# Point mutants of a minibinder against a Clostridium ATP-binding cassette protein

The target was an ATP-binding cassette domain-containing protein from Clostridium.

Target sequence: MSMYIDIENHLSSFNLKVNFEHHDGVLGFLGASGSGKSMSLKCISGLVTPSKGKIIINDKTFFDSEKKINLSPQKRKAGYLFQNYALFPNMNIIDNIEIGVSNLSEQVKKTLSKQYIERLGLVGLEKHYPWQLSGGQQQRVALARALITSPDILLLDEPFSALDQHLRNNLEKELMSILKDYNGNVIFVTHDIAEAYRVCDNIIVYENGVSLENREKKALFKRPKTLAEATLTGCKNISKAKKTGKYTIHAENWGHEYIVNNEVPDNIQYICIRAHDIEISENDNNINTFAYQIDNIVENPFEFTLYMKHKTNLNANLIEYKVEKKNMVFANYDTVFLTFPKDSLFYF

Starting binder sequence: METVEEAYKAEGLTEEEAIQKLSDAIDQFLPYLPEDANTEWIYKLGFNLDEGKFPDPDDIDFDPEVVKDPLPFGVEVETLDELLVVMVKLF

The two are predicted to dock like this:
Amino acid sequence: MSMYIDIENHLSSFNLKVNFEHHDGVLGFLGASGSGKSMSLKCISGLVTPSKGKIIINDKTFFDSEKKINLSPQKRKAGYLFQNYALFPNMNIIDNIEIGVSNLSEQVKKTLSKQYIERLGLVGLEKHYPWQLSGGQQQRVALARALITSPDILLLDEPFSALDQHLRNNLEKELMSILKDYNGNVIFVTHDIAEAYRVCDNIIVYENGVSLENREKKALFKRPKTLAEATLTGCKNISKAKKTGKYTIHAENWGHEYIVNNEVPDNIQYICIRAHDIEISENDNNINTFAYQIDNIVENPFEFTLYMKHKTNLNANLIEYKVEKKNMVFANYDTVFLTFPKDSLFYF
Amino acid sequence: METVEEAYKAEGLTEEEAIQKLSDAIDQFLPYLPEDANTEWIYKLGFNLDEGKFPDPDDIDFDPEVVKDPLPFGVEVETLDELLVVMVKLF
């Protein structure tokens, strides 16, 4: 399974530039609304023609502006699950599911549709119309419609965005189970970092119409390479930075020099650490350990978020520190020592 | 006769939101349409909506017989505007 995309699309108010390749596993697009994720799917499916470039799926050229190849959506055989489900309201469930295989014999269509109706928990709803269904049932119908054609690529455009939060986890597990049995390419579009991490094997961050590097998910979260990657993966502690030595960085907004594990590039701009990677120490004897006091505590169901004020440098930014409630030691101490582990600091 | 503007305002939509909704609706039809002269106007409609604008009526050779076919439309309307009104309300 392979994907190669190198396209540009120029609109009056928006420019898209997408360049990546991917092999095997679920590929996620992560970014803010309007960053170009859905437009990329439309370009891949043939619903929008890029201004120039190439789209190649499993060695089949969908689009090549230089060779003047532009396959119609029908010839691309892409399964597309739209953000709004987009079921045909004048059709019942069976008719919606079978629309992509209307050219097959009635026996084959009924065998296929029955299989997907059973697999996706739609038995008993076959003659219902979309307005008679829950949001989750509508989504499962849309997924059945996309899969019944046995597509070479499945394009999932924010498939959980219209659902109540308590339903998302179950439908997410169902989707992942279905994708496990699917032998084609998968692109999963979301703005939710937790969804991206759970569902995808690799993630591309989108920023202002530009696709960033294709990243394995654990590497992306552990070692972001750009401010966009750090921000969109939820890093809260970010400081402007200046190299001070081969393995030392001055964090301008944190007010300290930090020792790191890898040689520091001359042109670094930022040093970062995730709030949950910071540790509490009993004293300041450890590397990268400094004195703070609690400025504010925010309680969440299973964790605390502590905003930590530098003990002596009043101009330093607050440090966000997260800890699970079971690991929280309620401290009456005026001074708390925070350790910034060398393995947890990332910079670019 | 209800206009597209009256229809989307009744749905609580801005013009931009209505155009996006119609673009999304058309996009779901395109993969299932045959590529022939009877349906070419639907592709052109979709491209105008993707550009963020309602089409110039002179550029769309609307065919009411195509939209009567149960796949994918199944509606009886006589004009493009009537189709768009139905689509804004249903999708």
């Amino acid at each position: 399974m392979s994907m190669y995309i190198d396209i540009e699309n120029h609109l009056s108010s928006f420019n898209l530039k997408v360049n990546f390749e991917h092999h095997d596993g679920v590929l996620g697009f992560l970014g803010a609304s309007g960053s170009g994720k859905s437009m990329s799917l439309k370009c891949i499916s043939g619903l929008v023609t890029p201004s120039k470039g190439k789209i190649i799926i499993n060695d089949k050229t969908f689009f090549d502006s230089e060779k003047k190849i532009n396959l119609s959506p029908q010839k691309r055989k892409a399964g597309y699950l739209f953000q709004n489900y987009a079921l045909f309201p004048n059709m019942n469930i069976i008719d919606n599911i079978e629309i992509g295989v209307s050219n097959l014999s009635e026996q084959v269509k009924k065998t296929l549709s029955k299989q997907y109706i059973e697999r996706l928990g739609l038995v008993g709803l076959e003659k219902h119309y979309p307005w008679q269904l829950s949001g989750g049932q509508q989504q499962r119908v849309a997924l059945a419609r996309a899969l019944i054609t046995s597509p070479d690529i499945l394009l999932l455009d924010e498939p959980f965005s219209a659902l109540d939060q308590h339903l998302r986890n179950n439908l997410e597990k169902e989707l992942m189970s279905i994708l496990k049995d699917y032998n084609g390419n998968v692109i999963f579009v979301t703005h939710d970092i937790a969804e991206a991490y759970r569902v995808c094997d690799n993630i591309i961050v989108y920023e202002n119409g530009v696709s960033l590097e294709n990243r394995e998910k654990k590497a992306l979260f552990k070692r972001p390479k750009t401010l966009a990657e750090a921000t969109l993966t939820g890093c809260k502690n970010i400081s402007k930075a200046k190299k001070t030595g081969k393995y030392t960085i001055h964090a301008e907004n944190w007010g300290h020099e930090y020792i790191v594990n890898n040689e520091v590039p001359d042109n670094i701009q930022y040093i970062c650490i995730r709030a949950h990677d910071i540790e509490i120490s009993e004293n300041d004897n450890n590397i990268n350990t400094f004195a703070y006091q609690i400025d504010n505590i925010v309680e969440n169901p299973f964790e605390f978020t502590l905003y930590m004020k530098h003990k002596t440098n009043l101009n330093a930014n607050l440090i966000e520190y997260k800890v699970e409630k079971k690991n929280m030691v309620f401290a009456n101490y005026d001074t708390v020592f925070l350790t910034f582990p060398k393995d947890s600091l990332f910079y670019f | 006769m209800e206009t597209v503007e009256e229809a989307y305002k009744a749905e609580g939509l801005t013009e931009e939101e209505a155009i996006q909704k119609l673009s999304d609706a058309i996009d779901q039809f395109l993969p299932y349409l045959p590529e022939d002269a009877n349906t070419e106007w639907i592709y052109k409609l979709g491209f105008n909506l993707d550009e963020g604008k309602f089409p110039d009526p002179d550029d769309i050779d609307f065919d009411p017989e195509v939209v009567k076919d149960p796949l994918p439309f199944g509606v009886e309307v006589e004009t493009l505007d009537e189709l768009l009104v139905v689509m804004v309300k249903l999708f």

All structures and changes in binding described here were computed, and none was measured.

## 1. F73T

Binder loop residue F73, whose backbone hydrogen-bonded to target N90, was changed to threonine. The mutation was predicted to be harmless but brought no gain, so the starting design remained the parent. T73 made no lasting target contact, and contact with target M91 passed from binder L71 to P72. The aromatic ring appeared dispensable.

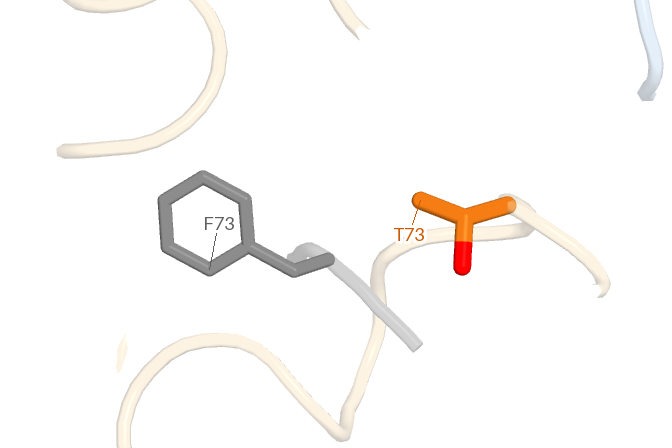
F73T, with the parent overlaid on the mutant pose, the old side chain gray and the new one orange; target residues, blue in other close-ups, are too distant to appear. Throughout, dashed lines are the polar contacts of just the one model drawn; the text goes by what most predictions agree on, which may be fewer bonds.

## 2. G74S

Serine replaced binder G74, a loop residue with no persistent target contact. Computed binding went down sharply, and the parent was kept. The mutant could not be placed reliably on the target. Contacts did not explain the loss, although the loop may need a backbone conformation that glycine adopts more easily.

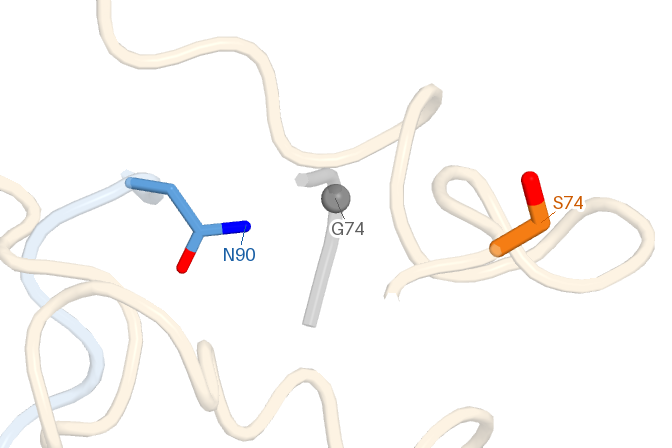
G74S overlaid on the parent pose, with target N90.

## 3. L30P

L30, in binder helix 2, rested against target L47 and hydrogen-bonded through its backbone to target Q74. Proline here was predicted to diminish binding and was not retained. No dependable bound arrangement emerged. Proline lacks both an amide hydrogen and leucine's reach, so it may have distorted the helix or left L47 less covered.

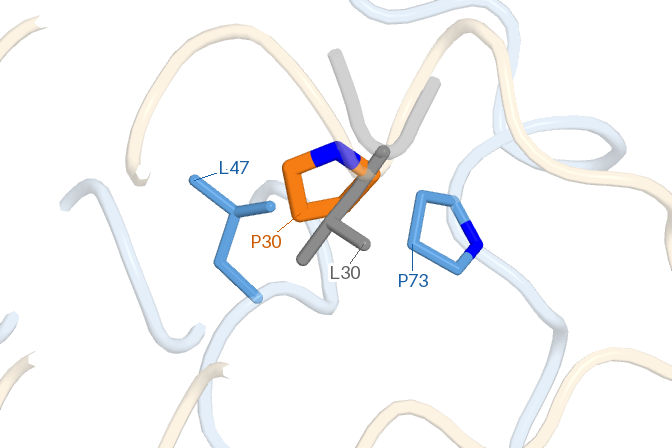
L30P beside target L47 and P73.

## 4. F73S

Binder F73, with its backbone hydrogen bond to target N90, was next changed to serine. This mutant came out behind in the prediction and was set aside. Its position on the target was uncertain. Since threonine had been tolerated, the loop may need some bulk or conformational restraint that phenylalanine and branched threonine provide better than serine.

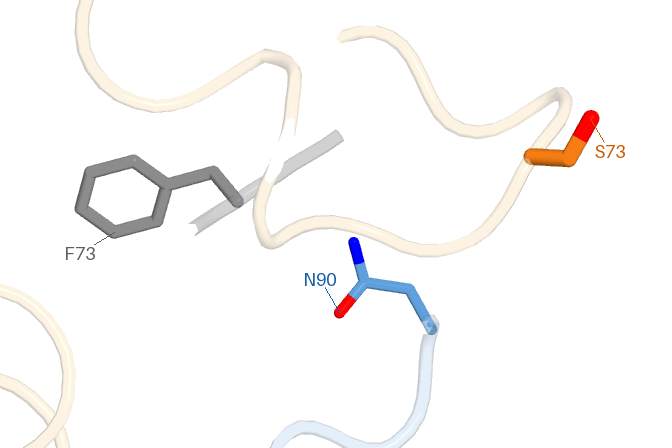
F73S superimposed on the parent pose, with target N90.

## 5. D27E

Glutamate replaced D27 of binder helix 2, which formed a salt bridge with target K42 and lay against target L47 and F82. The mutation was predicted to be highly damaging and was dropped. The modelled complex was too uncertain to assign contacts. Because the charge was unchanged, the longer side chain probably fitted poorly beside the two hydrophobic residues.

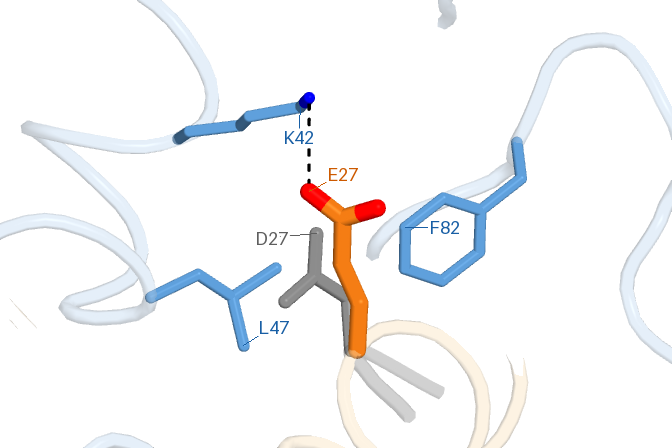
D27E with target K42, L47 and F82.

## 6. P31M

Binder P31, in helix 2, touched target L47 and P73 and was changed to methionine. This was predicted to boost binding greatly, and the mutant became the parent. M31 contacted target L47 and F82. Binder Y32 gained a hydrogen bond to target R145, and binder Y43 met target L47 and hydrogen-bonded to the G46 backbone, while binder L71 lost target I99. Flexible, nonpolar methionine probably covered the L47 and F82 surface better, and removing proline may also have eased the helix.

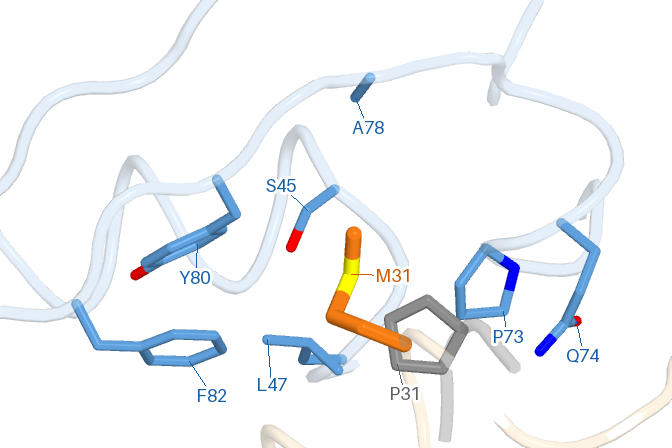
P31M among target residues including L47, P73, Y80 and F82.

## 7. Y32A

Alanine replaced Y32 of binder helix 2, which sat among target F88, I99, G100 and R145 and hydrogen-bonded to R145. The mutant came out far behind the P31M parent in the prediction and was discarded. A32 still touched F88 and formed a backbone-to-backbone hydrogen bond with G100, but no longer reached I99 or R145. Removing the ring probably left this largely nonpolar site underfilled.

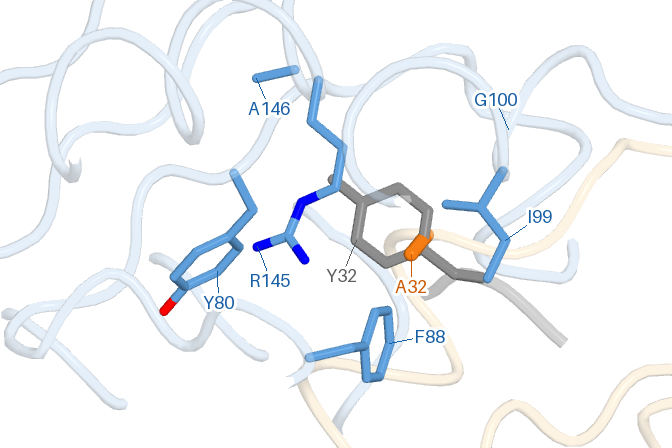
Y32A with surrounding target residues, including F88, I99, G100 and R145.

## 8. L71Y

Binder loop residue L71, which only grazed target N90 in the parent, was changed to tyrosine. Computed binding went down steeply, so leucine stayed. Y71 made just a marginal contact with target M91. Such small contact differences did not account for the loss; the larger ring may have disturbed the loop's shape.

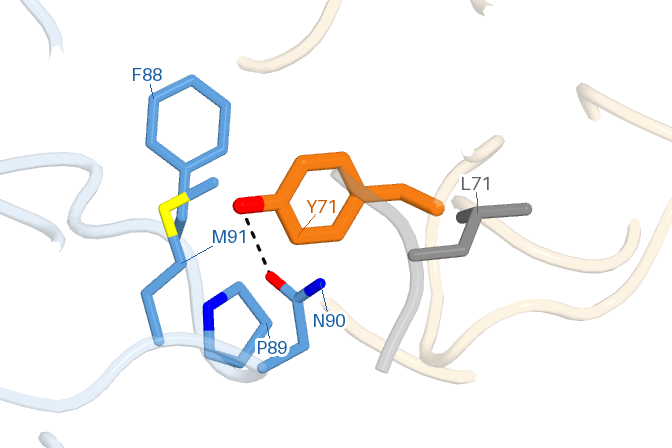
L71Y near target F88, P89, N90 and M91.

## 9. Y43T

Y43, in binder helix 3, leaned on target L47 and hydrogen-bonded to the backbone of target G46. Its mutation to threonine was predicted to be very harmful and was not carried forward. T43 had no stable target contact, and the binder shifted. Binder F47 lost target L11 and binder E51 lost its hydrogen bonds to target S12, while binder F73 reached target M91 and I99. Tyrosine's long aromatic side chain probably helped hold helix 3 in place.

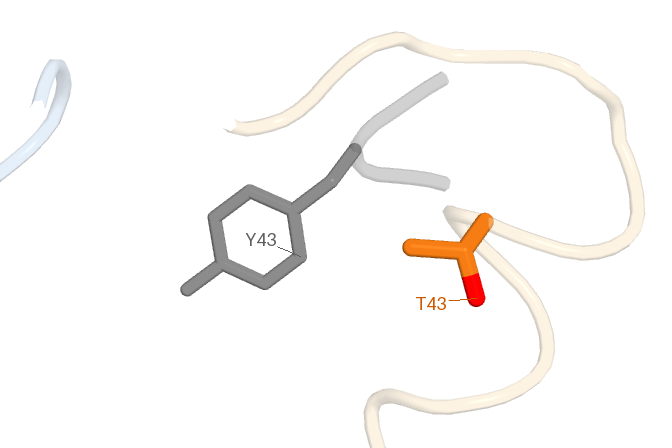
Y43T, with the parent overlaid on the mutant pose and no target residue near enough to show.

## 10. D27G

Binder D27, still salt-bridged to target K42 and touching target L47 and F82, was changed to glycine. The mutation was predicted to be advantageous, making D27G+P31M the parent. G27 only brushed L47 and F82. Binder D24 now contacted F82 and hydrogen-bonded to the target N84 backbone, and binder Q28 replaced Y32 as the hydrogen-bond partner of target R145. Binder Y43 lost its bond to target G46. Together with D27E, this suggested that room for helix 2 to settle mattered more than a charge at position 27.

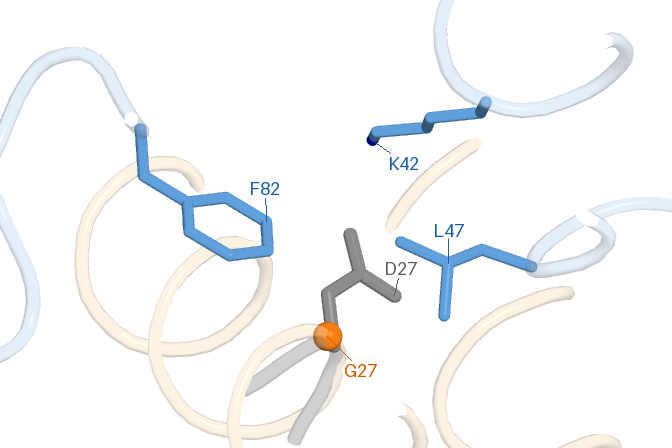
D27G with target K42, L47 and F82.

## 11. L90Y

Tyrosine replaced L90 of binder helix 5, which lay against target P89. Computed binding was essentially unchanged, and the parent stood. Y90 kept the P89 contact, while binder F91 lost target A86 and binder E51 lost target L11. Either large side chain seemed able to cover the proline, with no evident benefit from the ring or hydroxyl.

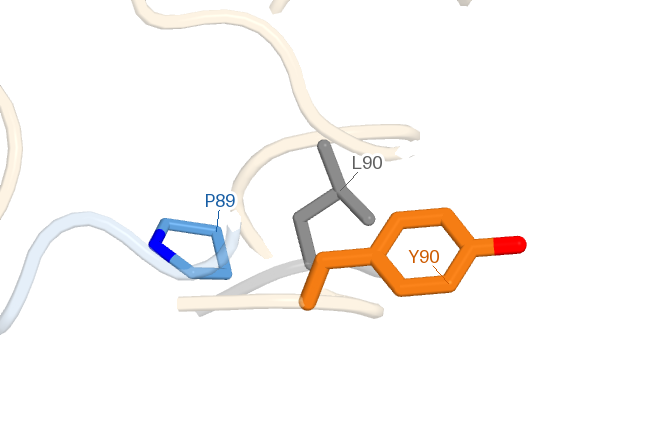
L90Y next to target P89.

## 12. E51L

E51, in binder helix 3, touched target L11 and hydrogen-bonded to both the backbone and side chain of target S12. Leucine was predicted to be tolerated, without an advantage, and was not adopted. L51 lost those bonds and only skimmed target L11 and M39. The bonds may have been worth little in competition with water, or gains elsewhere, such as a hydrogen bond from binder D24 to the target Q83 backbone, may have offset them.

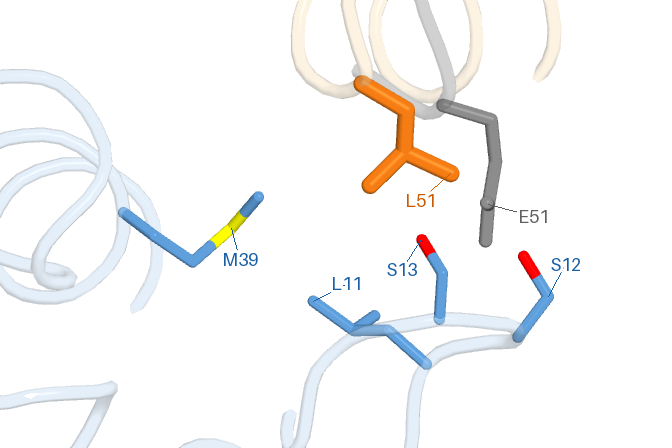
E51L with target L11, S12, S13 and M39.

## 13. P70Y

Binder loop residue P70, in only faint contact with target N90, was changed to tyrosine. Computed binding went up, and the mutation joined the parent. Y70 lay against target F88 and M91. Binder Q28 gained contact with target L87 but lost F82, and binder L90 left target P89. The ring probably covered aromatic and methionine surface that proline could not reach.

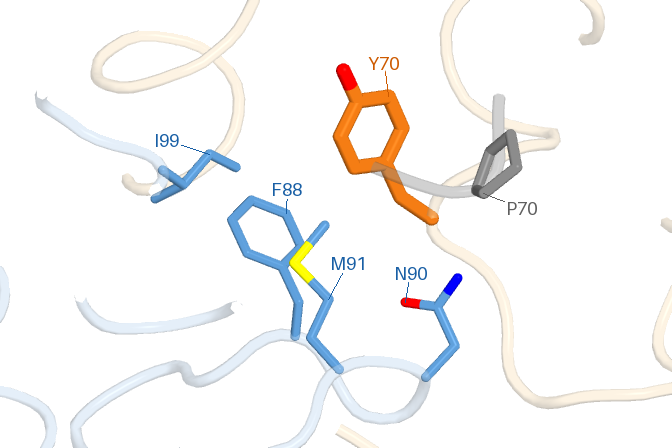
P70Y, with the parent overlaid on the mutant pose, beside target F88, N90, M91 and I99.

## 14. F29L

Leucine replaced F29 of binder helix 2, which contacted target F88. The mutant came out level with the parent in the prediction, so phenylalanine was kept. L29 also touched F88, and binder Q28 regained target F82. A sizeable nonpolar side chain appeared sufficient here, aromatic or not.

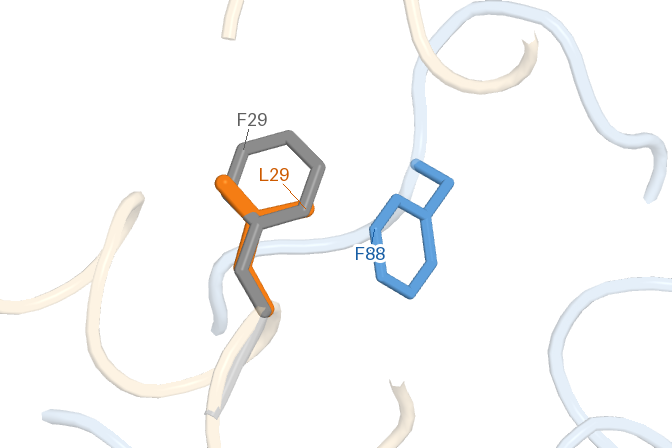
F29L beside target F88.

## Final design and target preferences

The best design was D27G+P31M+P70Y. It came out far ahead of the starting design in the prediction, and its interface was modelled with confidence.

Final binder sequence: METVEEAYKAEGLTEEEAIQKLSDAIGQFLMYLPEDANTEWIYKLGFNLDEGKFPDPDDIDFDPEVVKDYLPFGVEVETLDELLVVMVKLF

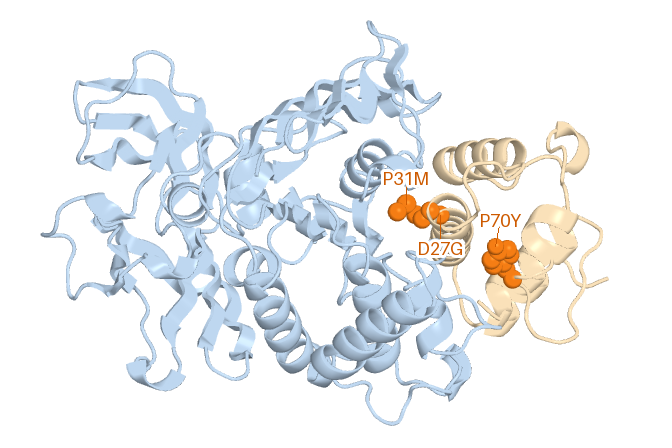
The whole final complex, with the target pale blue, the binder pale orange and the D27G+P31M+P70Y positions as orange spheres.

The predictions favored covering two hydrophobic regions of the target. Around target L47 and F82, they favored leucine at binder position 30, methionine at 31 and tyrosine at 43, with glycine at 27 apparently leaving room. Around target F88, M91 and I99, they favored large aromatic side chains at binder positions 32 and 70, while position 29 accepted phenylalanine or leucine. Polar contacts accompanied these regions, including binder Q28 with target R145, binder E35 with target K75 and binder D50 with target K42, although none of these binder residues was mutated.

In the binder, the predictions disfavored proline at 30 or 31, an acidic side chain at 27 (especially glutamate), and small replacements for Y32 or Y43. Positions 51 and 90 tolerated the substitutions tried. The loop was sensitive even where it scarcely met the target: it accepted threonine at 73, but computed binding was better without tyrosine at 71 or serine at 73 or 74.